User: The target is a thiol-disulfide isomerase/thioredoxin from Bacillales: MKEMMELTSLDMVERFVSEHELSFLYVSQTNCSVCHALLPKIKMLLEEYPKIQLGHIDIHNVESIAEKYMIFTAPIMLLIIEQKEYVRADRFVRFNELKHKLDQIYELYTQSM

The starting minibinder is: SAREIHKRLIEEAEEILKKTKDEETRFGVLMVWLLARRMLKLGFDPERAMDKILEILDSGPVPDPEVKKKLEDATKKAKEKIKKVQQ

Predicted structure:
């Protein structure tokens, strides 16, 4: 099972992103059935990428993150590498497309050196 | 220096990214940017870094042909400059 760190403040989010080379942020909100349904599938997918660290954010606990990352809906999924947003997905995510992008990035990041 | 030429290529890729609107093309440019930055951080030989970037570009991560060409041209120019500095 993919480990998931709960991020409860903007400071924790910023530390998470800065401390990990590949940061995947899953942003949800209370009473979001889609958020609940998609999260297990995301965790299963991310097991394929051991170096991608998964952080979970409930937007109600970290309201300032909405402004920093331009978050207007839930769920939002972000891949952050060196302070740049590489992937952004929402509830309409196509898993084959997400997996393809993650494969490309991961292969580049892990084997290229 | 060859390291400074490598850094300028990274900056040029970032400028191209700022002007790119297409999501798939932006992703491809970001891939090239990441590769270039990692090779610089790891001390990769600059000329071989340029060759690696050209190899990745040839494999097709950047679908917009105009953006692909801009990146290819910039990388080829950087390679030529690196060759001259190292002679």
């Amino acid at each position: 099972m993919k480990e998931m760190m709960e991020l409860t403040s903007l400071d924790m989010v910023e530390r998470f992103v800065s401390e990990h080379e590949l940061s995947f942020l899953y942003v949800s909100q209370t009473n979001c059935s889609v958020c609940h349904a998609l999260l297990p599938k995301i965790k299963m997918l991310l097991e394929e990428y051991p170096k991608i660290q998964l952080g979970h954010i409930d937007i109600h606990n970290v309201e300032s993150i909405a402004e920093k990352y331009m978050i207007f809906t839930a769920p939002i999924m972000l891949l952050i590498i060196e302070q740049k947003e590489y992937v952004r997905a929402d509830r309409f995510v196509r898993f084959n497309e997400l997996k393809h992008k993650l494969d490309q990035i991961y292969e580049l990041y892990t084997q290229s050196m | 220096s060859a390291r400074e030429i490598h850094k300028r290529l990274i900056e040029e890729a970032e400028e191209i990214l700022k002007k790119t609107k297409d999501e798939e093309t932006r992703f491809g440019v970001l891939m090239v940017w990441l590769l270039a930055r990692r090779m610089l951080k790891l001390g990769f030989d600059p000329e071989r870094a340029m060759d690696k970037i050209l190899e990745i570009l040839d494999s097709g991560p950047v679908p917009d042909p105009e953006v692909k060409k801009k990146l290819e041209d910039a990388t080829k120019k950087a390679k030529e400059k690196i060759k001259k500095v190292q002679q």

Where do they meet?

Expert: The binder's second helix lies against a target helix bearing Lys101, Gln104, Ile105, Leu108 and Tyr109, strand residues Ile81, Lys84 and Tyr86, and loop residues Glu82 and Met113. All structures and binding effects here come from computation rather than measurement.

User: The first design makes F27V and M39L. Binder Phe27 rests on target Lys101, Gln104 and Ile105; Met39 has no lasting contact. Is the predicted effect on affinity enhancing, neutral or detrimental?

Expert: Detrimental, so the start remains the baseline. No reliable binding arrangement emerges. Valine may be too short to replace the ring, but the two changes aren't separated.

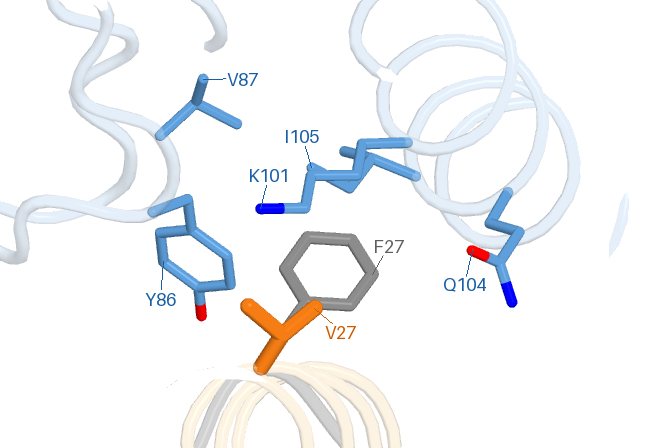
F27V, overlaid on the earlier pose near target Tyr86, Lys101, Gln104 and Ile105, with the old side chain gray, the new orange and the target blue. These views use one predicted model apiece and draw its polar contacts as dashes; the text follows the consensus of the predictions, so the two can differ.

User: F27D replaces that same ring, while L30R replaces a leucine touching target Lys84 and Tyr86, with a backbone hydrogen bond to the latter. What is your verdict?

Expert: Unfavourable; predicted binding goes down. The binder's placement becomes uncertain, possibly because burying charges where nonpolar groups sat is costly.

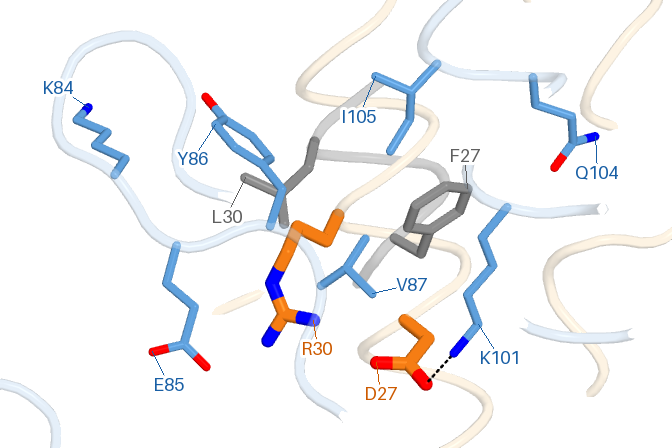
F27D and L30R near target Lys84, Tyr86, Lys101, Gln104 and Ile105.

User: Binder Ile56, in the third helix, has no consistent target contact. Characterise the outcome of I56L.

Expert: Greatly improved predicted binding, making this the baseline. Leu56 only grazes target Leu108, and binder Met31 loses contact with target Ile105. These contacts don't explain the gain; leucine may seat the binder's helices better.

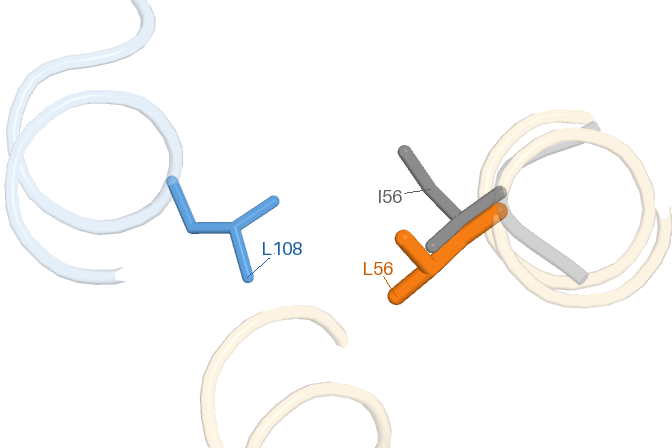
I56L near target Leu108.

User: Binder Leu35 sits against target Leu108. How would you classify L35F?

Expert: Detrimental in the prediction, so leucine stays. Phe35 still meets target Leu108, and binder Leu34 gains target Tyr109. The contacts give no clear cause, though a rigid ring may fit awkwardly here.

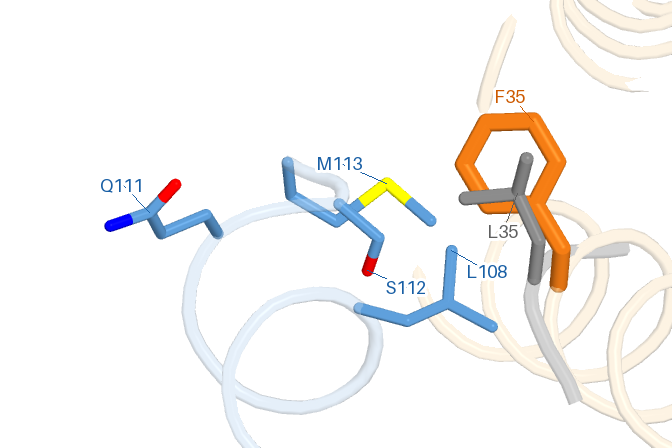
L35F near target Leu108, Gln111, Ser112 and Met113.

User: Binder Met31 touches target Gln104 and Leu108. What verdict would you give M31L?

Expert: Favourable; modelled binding goes up, and this becomes the baseline. Leu31 keeps both partners and adds target Ile105. Its compact nonpolar shape probably suits the target helix, outweighing the loss of binder Leu30's backbone hydrogen bond to target Tyr86 and binder Trp33's contact with target Glu82.

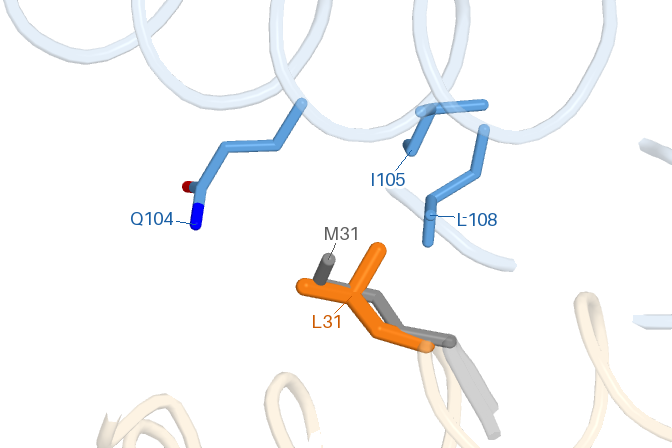
M31L near target Gln104, Ile105 and Leu108.

User: Binder Glu14 forms a salt bridge with target Lys84, and binder Leu35 now just brushes target Leu108 and Ser112. Characterise E14V with L35I.

Expert: Severely impaired predicted binding, with no dependable placement. Removing the charge pair could be responsible, as could putting side chains that branch beside the backbone into helices. Neither change is kept.

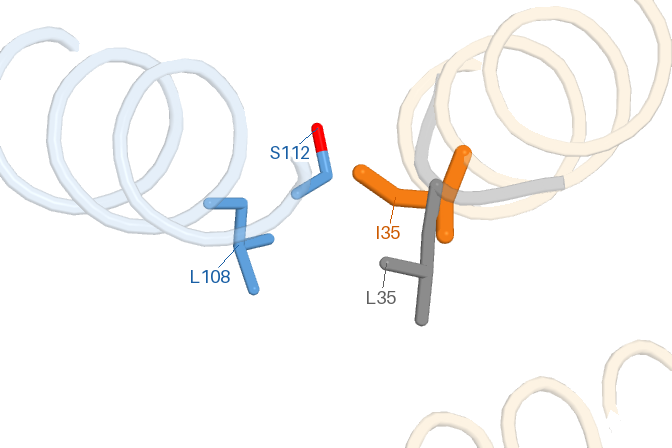
L35I near target Leu108 and Ser112.

User: Binder Trp33 lies against target Lys84 and Tyr86, while Phe44, in a binder loop, skims target Ser112. Classify W33L with F44V.

Expert: Strongly enhancing, as computed; both join the baseline. Leu33 lightly touches target Tyr86, and Val44 target Met113. Binder Arg37 now hydrogen-bonds to target Tyr86 and leans on target Lys84 despite their like charges. The salt bridges from binder Glu14 to target Lys84 and binder Arg37 to target Glu82 disappear. Removing bulk may let the helix settle differently, but neither change can be credited alone.

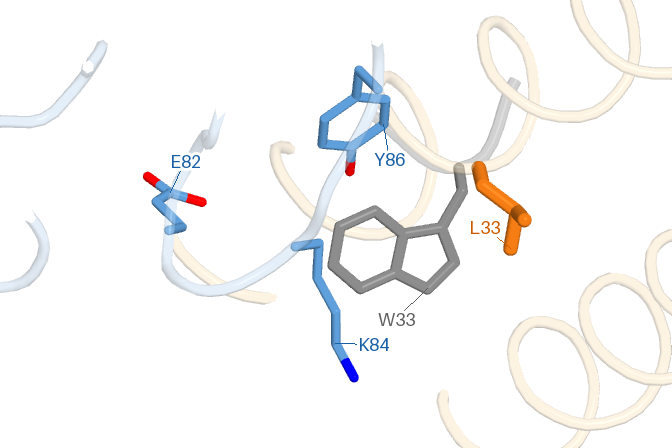
W33L near target Glu82, Lys84 and Tyr86.

User: V44A trims the valine that grazes target Met113. Your verdict?

Expert: Neutral; expected binding is flat, and valine stays. Alanine makes no regular contact, suggesting that light touch contributes little.

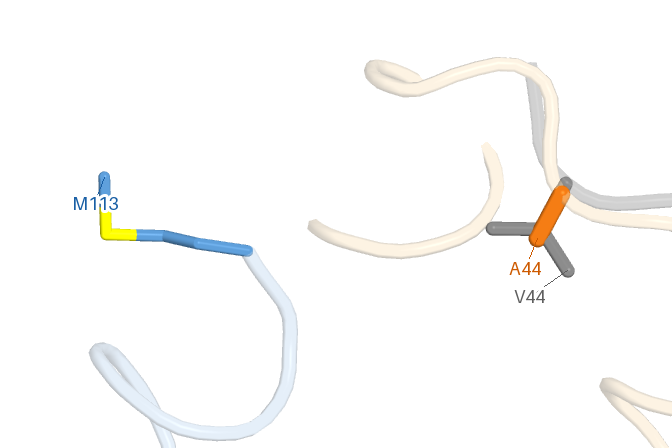
V44A near target Met113.

User: Binder Leu35 rests on target Leu108 in this baseline. Characterise L35K.

Expert: Essentially unchanged predicted binding. Lysine touches target Leu108 and Met113 and hydrogen-bonds to Gln111, while binder Arg48 bonds to target Met113's backbone. The cost of taking polar groups out of water may offset these additions. The baseline holds.

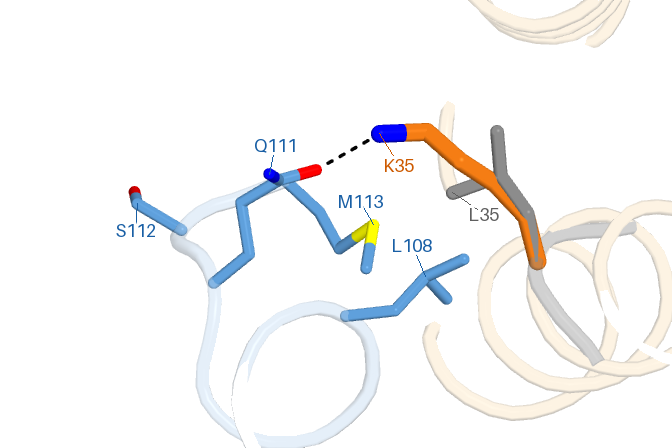
L35K near target Leu108, Gln111, Ser112 and Met113.

User: Ser1, at the binder's tip, has no stable target contact. Is S1G enhancing, neutral or detrimental?

Expert: Neutral, by prediction, and not adopted. Glycine finds no partner either, presumably being too far from the interface.

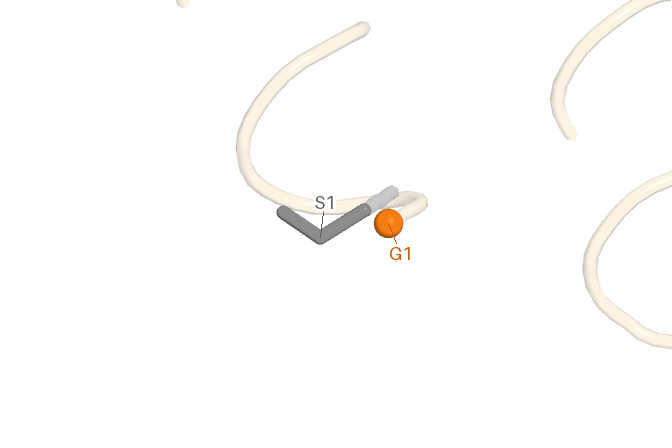
S1G, with no target residue close enough to draw.

User: What verdict goes to L35K with R48K? The leucine contacts target Leu108, and the arginine brushes target Met113.

Expert: Neutral; computed binding stays level, and the baseline stands. Binder Lys35 retains target Leu108, while binder Lys48 has no persistent partner. The hydrogen bond to target Gln111 doesn't recur, so it seems dispensable.

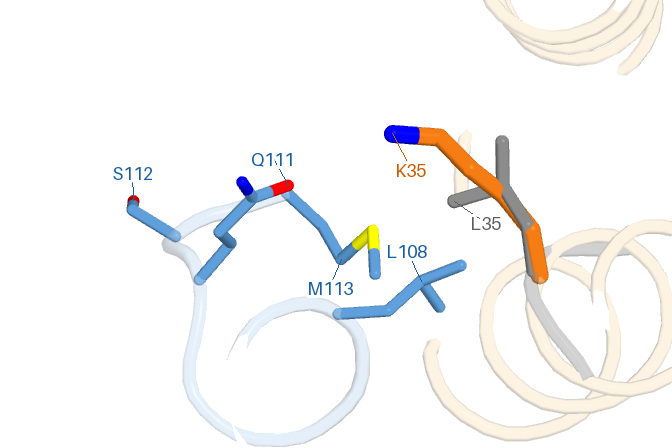
L35K in the paired design, near target Leu108, Gln111, Ser112 and Met113.

User: Characterise R48Y, which replaces that same arginine at the fringe of target Met113.

Expert: Predicted binding is about the same, so arginine stays. Tyrosine lies more fully against the methionine, but packing at this edge apparently adds little.

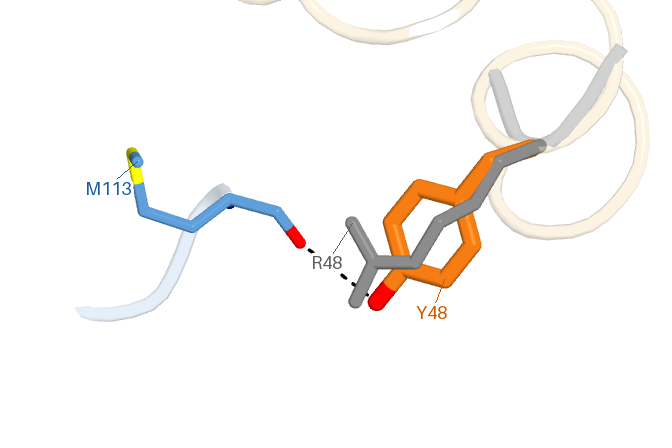
R48Y near target Met113.

User: Binder Leu31 nestles against target Gln104, Ile105 and Leu108; binder Leu33 skims target Tyr86. Classify L31V with L33P.

Expert: Strongly detrimental in the prediction, with no trustworthy bound arrangement. Proline lacks the backbone hydrogen a helix needs and may distort this one, while valine shortens a central side chain. Their shares of the loss are unknown.

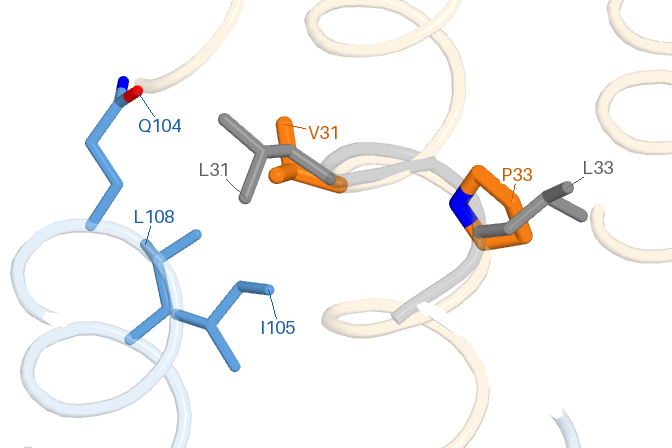
L31V and L33P near target Gln104, Ile105 and Leu108.

User: Binder Leu9, in the first helix, has no sustained contact, and binder Arg48 grazes target Met113. Your verdict on L9V with R48K?

Expert: Neutral; modelled binding is flat, so neither is kept. Neither new residue steadily engages the target, which probably explains the tolerance.

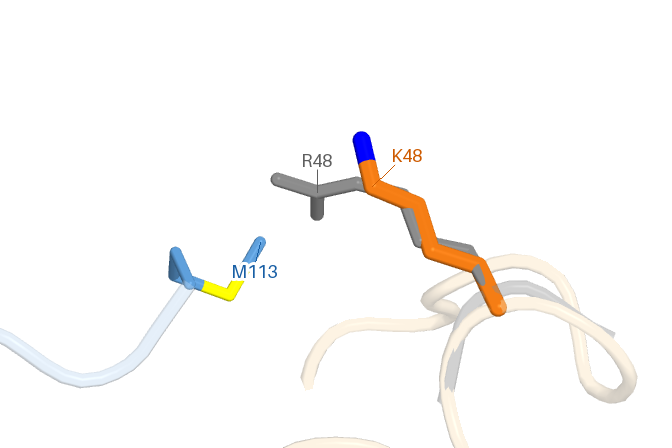
R48K near target Met113.

User: Characterise L31I, at the leucine touching target Gln104, Ile105 and Leu108.

Expert: Roughly unchanged predicted binding, so leucine remains. Isoleucine reaches the same residues only lightly, yet its similar size and nonpolar character seem sufficient.

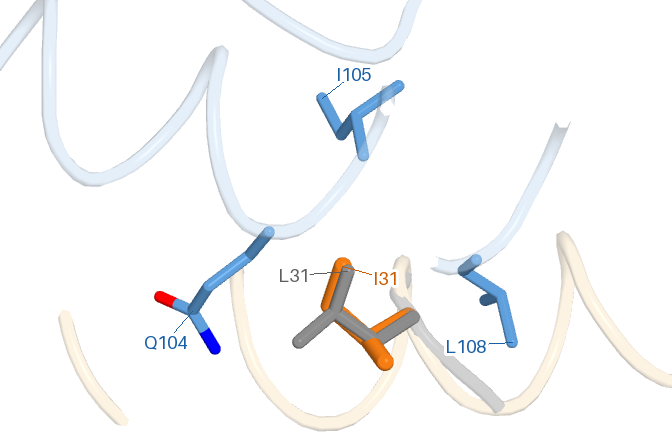
L31I near target Gln104, Ile105 and Leu108.

User: Binder Phe27 covers target Lys101, Gln104 and Ile105, and binder Val44 brushes target Met113. Classify F27M with V44T.

Expert: Neutral, as modelled. Methionine keeps target Lys101 and Ile105; threonine has no lasting contact. Binder Leu34 gains target Tyr109, while binder Arg38 loses its hydrogen bond to that tyrosine and leans on target Glu82. A long nonpolar chain can apparently stand in for the ring, at least in this pairing.

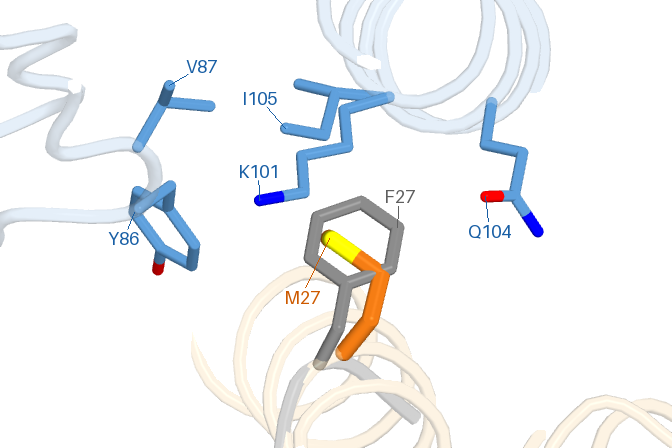
F27M near target Tyr86, Val87, Lys101, Gln104 and Ile105.

User: Which design comes out best?

Expert: The baseline carrying M31L, W33L, F44V and I56L has a confidently modelled interface and is predicted to bind far better than the start: SAREIHKRLIEEAEEILKKTKDEETRFGVLLVLLLARRMLKLGVDPERAMDKILELLDSGPVPDPEVKKKLEDATKKAKEKIKKVQQ

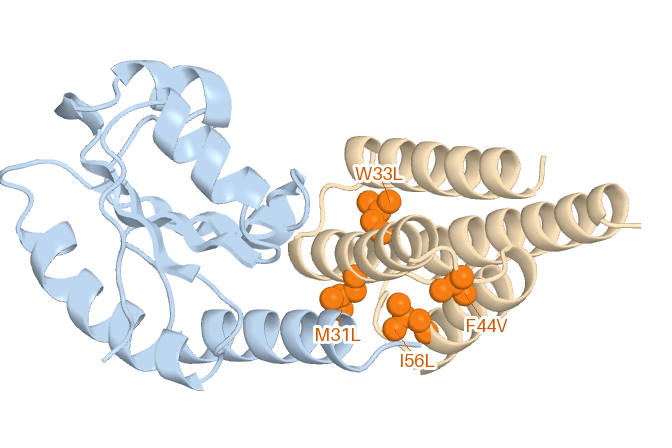
The final complex, with the target pale blue, the binder pale orange and side chains that differ from the start as orange spheres.

User: What does this target want from a binder?

Expert: The predictions favour a helix with a nonpolar face. Binder Phe27, Leu31 and Leu35 cover the target helix from Lys101 to Leu108, while binder Leu30 and Leu34 meet target Tyr86. Alongside them, binder Arg37 hydrogen-bonds to target Tyr86, and binder Arg38 pairs with target Glu82 and bonds to Tyr109.

On the binder, position 27 appears to suit a large nonpolar side chain, 31 leucine or isoleucine, and 35 leucine or flexible lysine. Leucine is strongly favoured over isoleucine at 56, as are smaller residues in place of the aromatic pair at 33 and 44. Extra contacts around target Met113 bring no clear predicted gain.

The predictions argue against phenylalanine at binder position 35. On evidence from paired changes only, they also discourage charges at 27 and 30, valine at 27 or 31, valine at 14 with isoleucine at 35, and proline within the binding helix.